# Changes to a helical minibinder against aspartate 1-decarboxylase

The starting design was a 64-residue, two-helix minibinder set against the strands and adjoining loops of bacterial aspartate 1-decarboxylase.

Target: MMRSMLRAKIHGARVTGADLHYEGSITIDENLMEAADLLVNEKVHVLNLANGARAETYVIRGERGRGEIIMNGAIARLAREGDTVIILSYAVMNEKEAAALKPKIVRVDENNRLIYQE

Starting binder: RSIAELEAELREKYDQFDELADRLMELWEDENADDAEWQRVLAQIQRVLAEIDELKAEIARAAS

In silico complex, binder last:
Amino acid sequence: MMRSMLRAKIHGARVTGADLHYEGSITIDENLMEAADLLVNEKVHVLNLANGARAETYVIRGERGRGEIIMNGAIARLAREGDTVIILSYAVMNEKEAAALKPKIVRVDENNRLIYQE
Amino acid sequence: RSIAELEAELREKYDQFDELADRLMELWEDENADDAEWQRVLAQIQRVLAEIDELKAEIARAAS
Repeated sequence: MMRSMLRAKIHGARVTGADLHYEGSITIDENLMEAADLLVNEKVHVLNLANGARAETYVIRGERGRGEIIMNGAIARLAREGDTVIILSYAVMNEKEAAALKPKIVRVDENNRLIYQE
Repeated sequence: RSIAELEAELREKYDQFDELADRLMELWEDENADDAEWQRVLAQIQRVLAEIDELKAEIARAAS
């Protein structure tokens, strides 16, 4: 049986920009992508805790170390700079893979720099 | 309050945030989720996040 499992979560990142005139996506600092094991074009869910908005989009690479989290395209209307978001990735896997899964939980400081990975 | 006490409170607030975020994710995935419950949990999260920001600012001031 195939199961949809939470694979990764970036917990409490701050939105640093919103670009309405760009292709729909979310720009994520490469350091955070690596910590959460996120790939370019990977589908993610974004929950904006400032307003409760929910969106699905795909990841594009942000410049390493800038701490950028940018909401691009239509989803830019759902966010303002400074909003706190949760970014989630789910993966479909078999029961054996699901039983062995350790989700990547990434926490960041107010500048979107890594503070703990467990 | 000492820096150690502030840091302990900050850890408690992060634990509260984690619990509320888990609750919100349960509601996110529930087809029959009550919108009023969603709004209540979201408001609690927003309050805890504000308290976390305040505690971080207080710790920064005490350390300077």

The first helix lay across the target's Lys9, His11, His45, Leu47, Leu88, Tyr90 and Arg107. The second covered the target's loop from Leu49 to Gly52 and reached its Arg14, Arg54 and Thr84.

All structures and binding outcomes here were computed, and none was measured in the lab. Each mutant was made from, and compared with, the best design so far, called the parent sequence.

## 1. Asp18Ser

The binder's Asp18 hydrogen-bonded to the target's His11 and formed a salt bridge with its Arg107. Serine was predicted to do essentially nothing to binding, and was not kept. It held a hydrogen bond to Arg107, while the binder's Lys56 gained a salt bridge to the target's Glu110, perhaps offsetting the lost contacts.

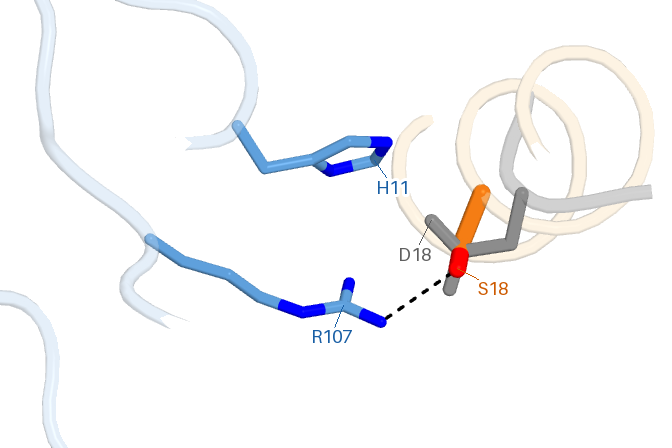
Asp18Ser beside the target's His11 and Arg107, with the old side chain gray, the new one orange and target residues blue. Throughout, dashed lines are the polar contacts of just the one model drawn; the text goes by what most predictions agree on, which may be fewer bonds.

## 2. Asp22Gln + Leu24Lys

Asp22 paired with the target's Lys9, and Leu24 grazed its Leu47 and Leu49. The double change was a predicted loss for binding and was dropped. No reliable pose emerged. Removing a salt bridge and putting charge beside leucines could each have contributed.

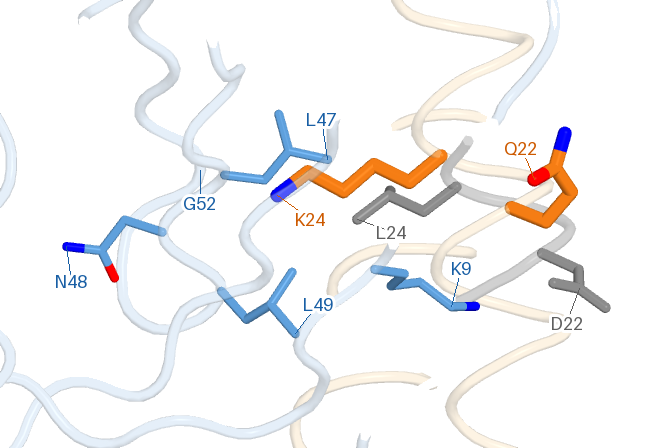
Asp22Gln + Leu24Lys with the target's Lys9, Leu47 and Leu49.

## 3. Asp18Glu + Trp28Tyr

Asp18 engaged the target's His11 and Arg107, while Trp28 rested on its His45, Leu47 and Arg54. This mutant was predicted to outbind the parent sequence and replaced it.

Glu18 kept both polar contacts and also packed against His11. Tyr28 kept the tryptophan's partners, reached the target's Leu88 and hydrogen-bonded to His45, suggesting that a ring with a hydroxyl suits this partly polar patch. Elsewhere, the binder's Glu29 settled against Tyr90, its Lys56 paired with Glu110 and its Trp38 left Leu47. Neither change could be credited alone.

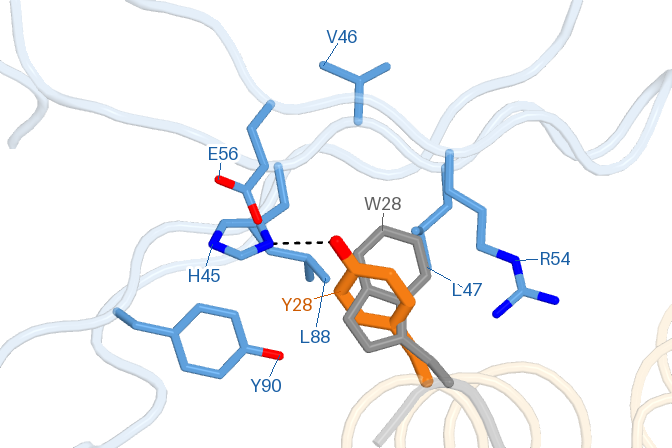
Trp28Tyr among the target's His45, Leu47, Arg54 and Leu88.

## 4. Gln46Met

Gln46 hydrogen-bonded to the backbone of the target's Leu49 and Ala50. With methionine there, binding would probably be severely compromised, so glutamine stayed. The mutant could not be placed with confidence. Methionine is similar in length but lacks the amide, which points to those hydrogen bonds as an anchor.

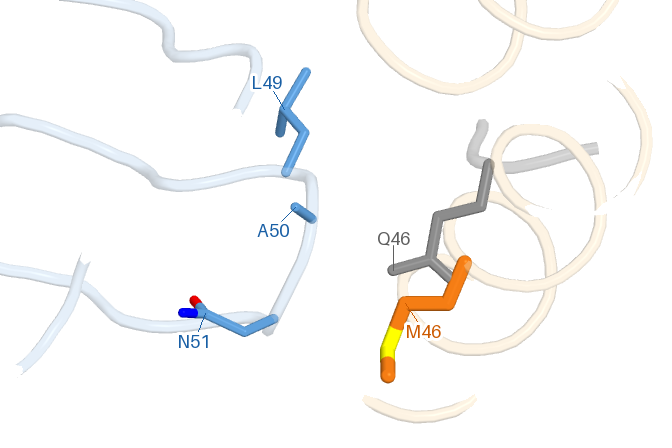
Gln46Met beside the target's Leu49, Ala50 and Asn51.

## 5. Glu18Ala + Leu49Met

Glu18 contacted the target's His11 and Arg107, and the binder's Leu49 leaned on the target's Thr84. Predicted recognition of the target was poorer in this mutant, which was discarded. Its pose was uncertain. Alanine could not have kept glutamate's polar contacts, though the more flexible methionine may have shared the blame.

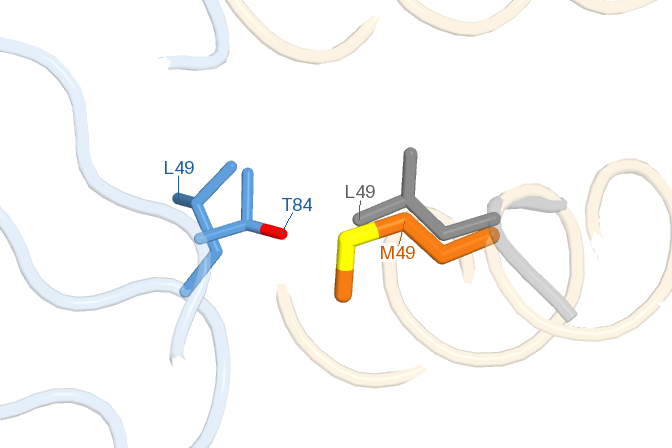
The binder's Leu49Met with the target's Leu49 and Thr84.

## 6. Met25Tyr + Leu49Ile + Lys56Arg

The binder's Met25 lay on the target's Lys9 and Leu88, its Leu49 on Thr84, and its Lys56 paired with Glu110. Together the changes were predicted to reduce binding, and none was kept. No dependable pose formed. Tyrosine may have been too bulky at 25, but the effects could not be separated.

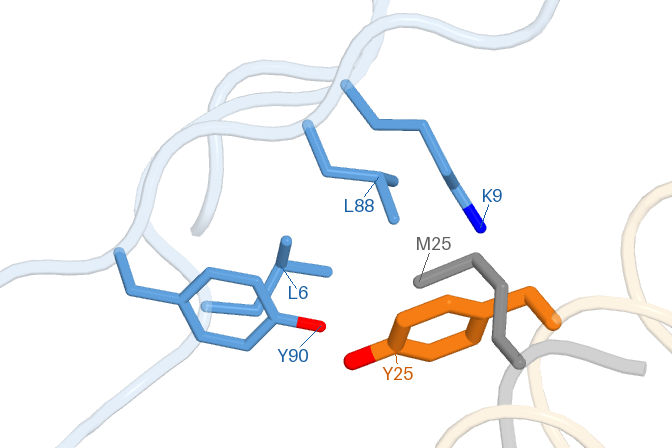
Met25Tyr near the target's Leu6, Lys9, Leu88 and Tyr90.

## 7. Phe17Leu + Glu18Pro

Phe17 covered the target's His11 and Leu49, next to Glu18's contacts with His11 and Arg107. The pair was a large predicted loss and was set aside. The complex had no trustworthy arrangement. Proline probably disturbed the first helix, and leucine offered less surface than the ring.

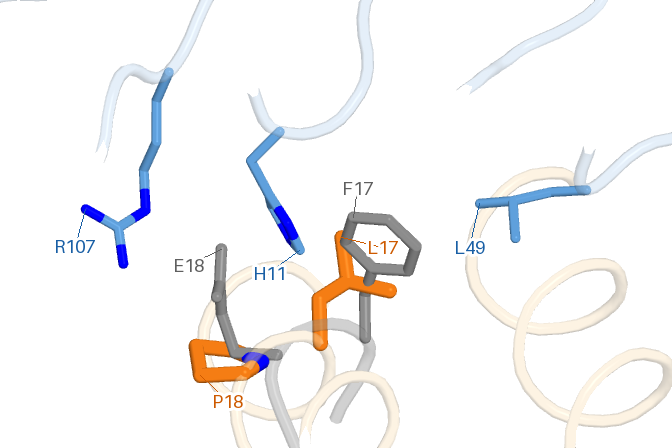
Phe17Leu + Glu18Pro laid onto the parent sequence's pose, with the target's His11, Leu49 and Arg107.

## 8. Ala21Met + Gln46Trp

Ala21 only brushed the target's His11 and Ile86, while Gln46 held the target's loop backbone. This binder was predicted to underperform the parent sequence badly and went no further. It found no convincing pose. Losing the amide could have sufficed, as in mutant 4, so little was learned about position 21.

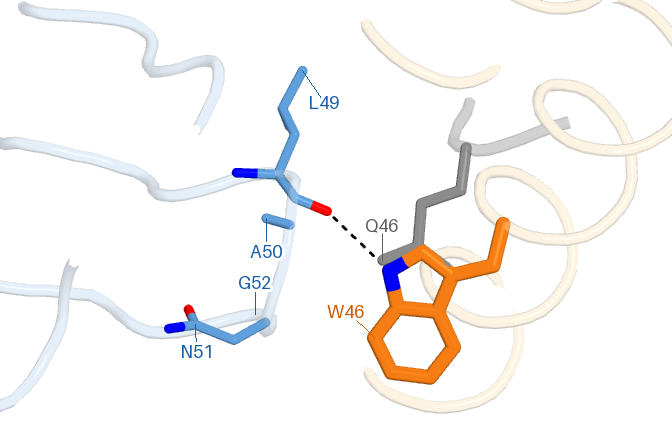
Gln46Trp against the target's loop from Leu49 to Gly52.

## 9. Asp35Glu

Asp35, early in the second helix, formed a salt bridge with the target's Arg54. With glutamate there, binding would probably be greatly improved, and this became the parent sequence. Glu35 made the same salt bridge, so the contacts did not explain the gain. One possibility is that glutamate supports a helix better than aspartate does.

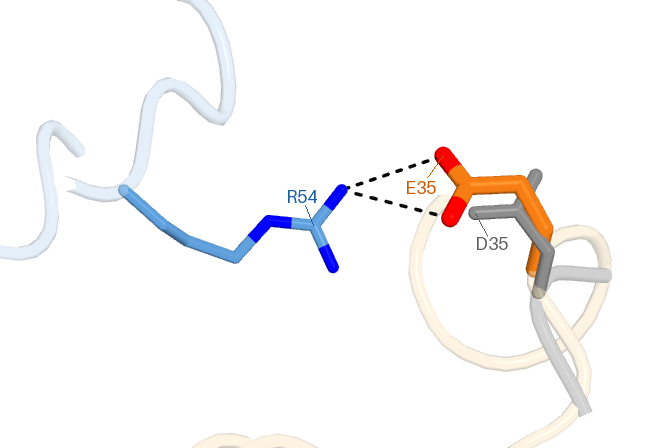
Asp35Glu beside the target's Arg54.

## 10. Ala21Tyr + Asp22Tyr + Gln46Val

Ala21 lightly touched the target's His11 and Ile86, Asp22 paired with its Lys9, and Gln46 bonded to its loop. Modelled recognition was far poorer, and the mutant was dropped. Its placement was unreliable. The amide was gone again, along with a salt bridge, and the rings may have crowded the interface.

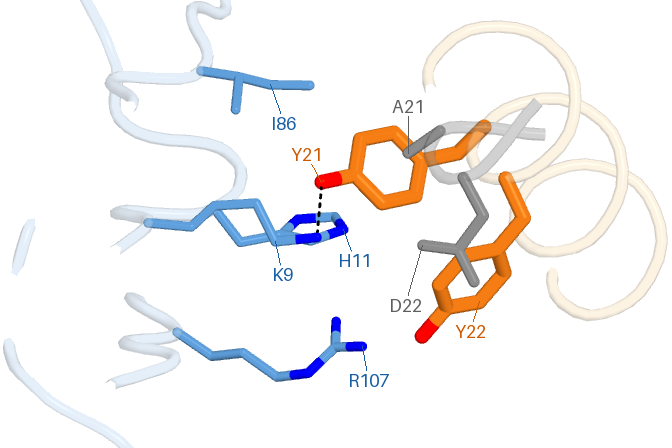
Ala21Tyr + Asp22Tyr near the target's Lys9, His11, Ile86 and Arg107.

## 11. Glu18Leu

Glu18 hydrogen-bonded to the target's His11 and paired with its Arg107. Leucine was predicted to weaken binding and was not retained. It packed against both residues but made no polar contact. A purely aliphatic side chain seemed a poor partner for histidine and arginine.

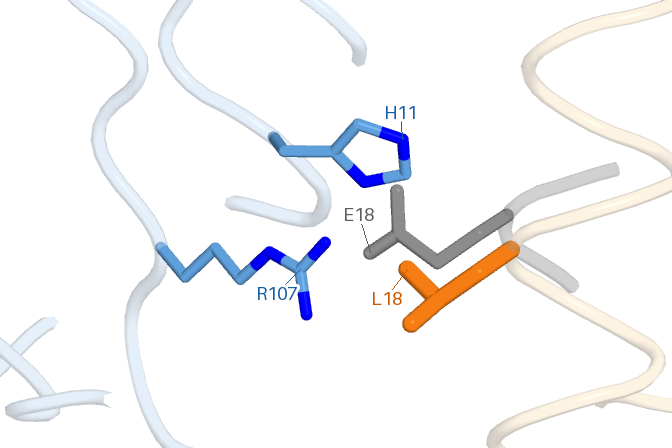
Glu18Leu with the target's His11 and Arg107.

## 12. Glu18Ser + Glu35Trp

Glu18 engaged the target's His11 and Arg107, and Glu35 its Arg54. Replacing both was a heavy predicted loss, so both stayed. No clear pose resulted. Serine had been tolerated in mutant 1, which cast some suspicion on the bulky tryptophan, but the parent sequence had since changed.

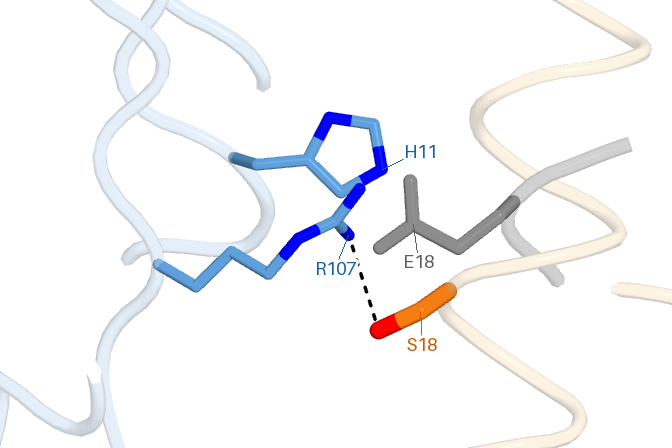
Glu18Ser with the target's His11 and Arg107.

## 13. Trp38Asp

Trp38 lay against the target's Arg54. The aspartate mutant was predicted to fall far short of the parent sequence and was discarded. Although aspartate might have paired with arginine, no credible pose appeared. The broad indole probably supplied packing, and perhaps a cation–π interaction, that a small acid could not replace.

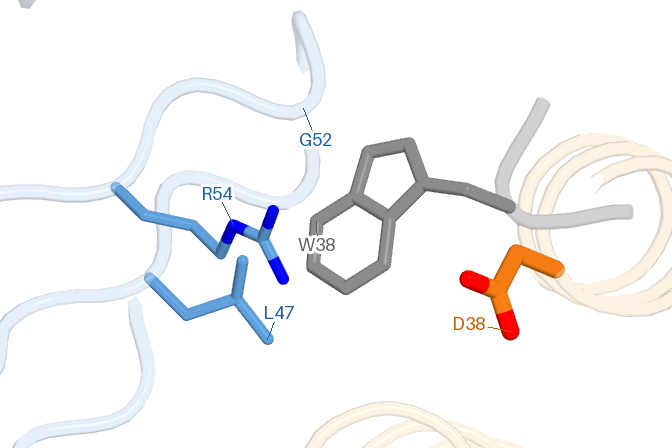
Trp38Asp near the target's Leu47, Gly52 and Arg54.

## 14. Met25Ile

Met25 touched the target's Leu6, Lys9 and Leu88. With isoleucine there, binding would probably be improved, and the change was carried forward. Ile25 kept Lys9 and Leu88 but lost Leu6, so extra contacts were not the explanation. A compact, less flexible hydrophobic side chain may settle more easily on these strands.

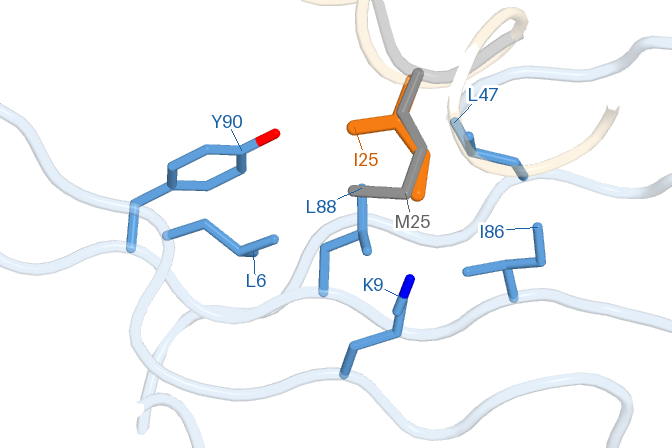
Met25Ile with the target's Leu6, Lys9 and Leu88.

## 15. Phe17Tyr + Leu42His

Phe17 rested on the target's His11 and Leu49, and Leu42 on its Leu49 and Gly52. Predicted recognition was much poorer, and neither change was kept.

His42 hydrogen-bonded to the target's backbone from Leu49 to Gly52, the binder's Trp38 bonded to Gly52, and its Gln46 packed on Ala50. However, His42 no longer packed on the target's Leu49, and Tyr17 lost His11. The new hydrogen bonds apparently did not repay the lost packing and the cost of burying polar groups.

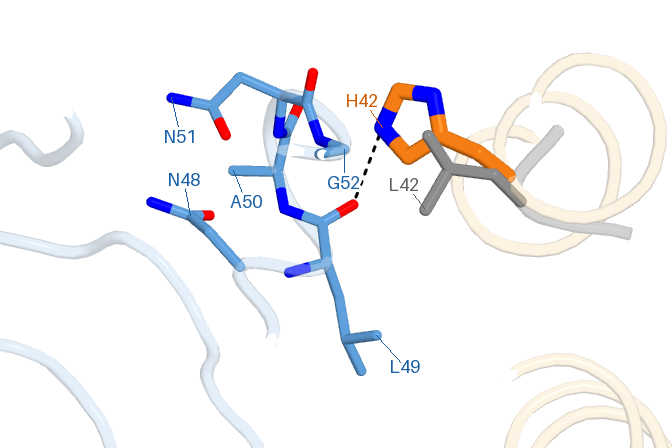
Leu42His along the target's Asn48 to Gly52.

## 16. Tyr14Met + Glu18Tyr + Lys56Arg

Tyr14 had no consistent target contact, while Glu18 paired with the target's Arg107 and Lys56 with its Glu110. The three changes were predicted to enhance binding and entered the parent sequence.

Met14 just reached the target's Val108. Tyr18 traded the salt bridge for packing on His11 and Arg107, whose flat groups may suit a ring better than they suited leucine. Arg56 kept the bridge to Glu110 and packed against it, despite approaching the target's like-charged Arg14. No mutant isolated any of these contributions.

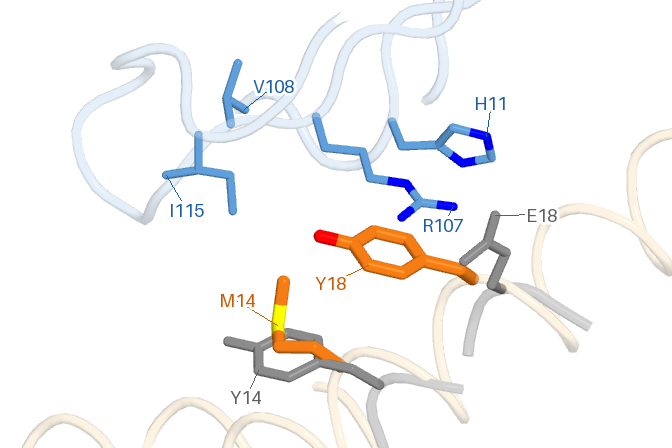
Tyr14Met + Glu18Tyr with the target's His11, Arg107, Val108 and Ile115.

## 17. Glu35Leu

Glu35 formed a salt bridge with the target's Arg54. Leucine was roughly binding-neutral in the prediction, and glutamate stayed. Leu35 made no lasting target contact, so the bridge appeared dispensable. Leucine and glutamate both favor helices more than aspartate, which fits a helix-stabilizing explanation for mutant 9.

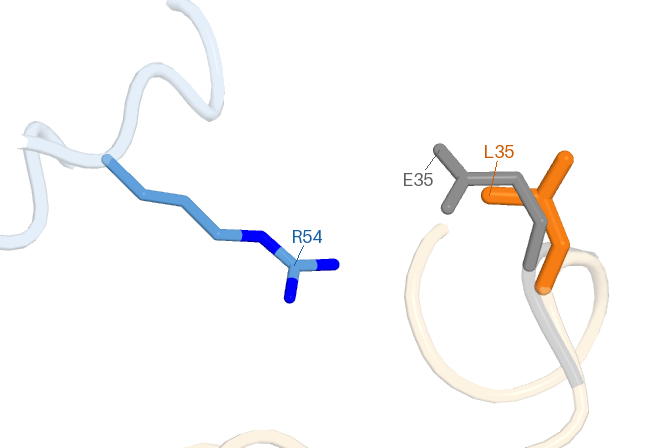
Glu35Leu beside the target's Arg54.

## The final design

Mutant 16 was the best overall, with a confidently modelled interface and far better predicted binding than the start. It carried Tyr14Met + Asp18Tyr + Met25Ile + Trp28Tyr + Asp35Glu + Lys56Arg.

Final binder: RSIAELEAELREKMDQFYELADRLIELYEDENADEAEWQRVLAQIQRVLAEIDELRAEIARAAS

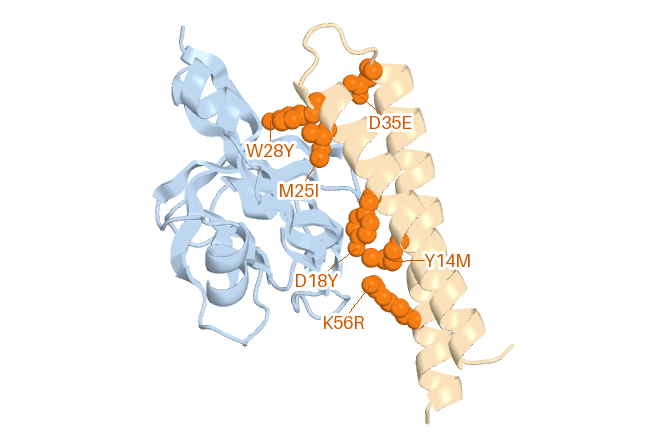
The final complex, with the target pale blue, the binder pale orange and side chains that differ from the start as orange spheres.

## What this target wants

The predictions most clearly favored a glutamine at binder position 46 to bond with the target's loop backbone, a tryptophan at 38 against its Arg54, and an isoleucine at 25 over its Leu88. Position 35 did well with glutamate or leucine and seemed not to need a charge.

With less certainty, they favored nonpolar Phe17, Leu42, Ile45 and Leu49 on the binder around the target's Leu49, a tyrosine at 28 beside its His45, and a tyrosine or glutamate at 18 facing its His11 and Arg107. Around these, the binder's Asp22, Glu29, Asp53 and Arg56 met the target's Lys9, Tyr90, Arg14 and Glu110, respectively.

The predictions argued against removing the amide at 46, placing a small acid at 38 or using leucine at 18. Proline in the first helix, bulk at 21 and polar groups at 17 and 42 also looked unfavorable, though these were tried only in combinations.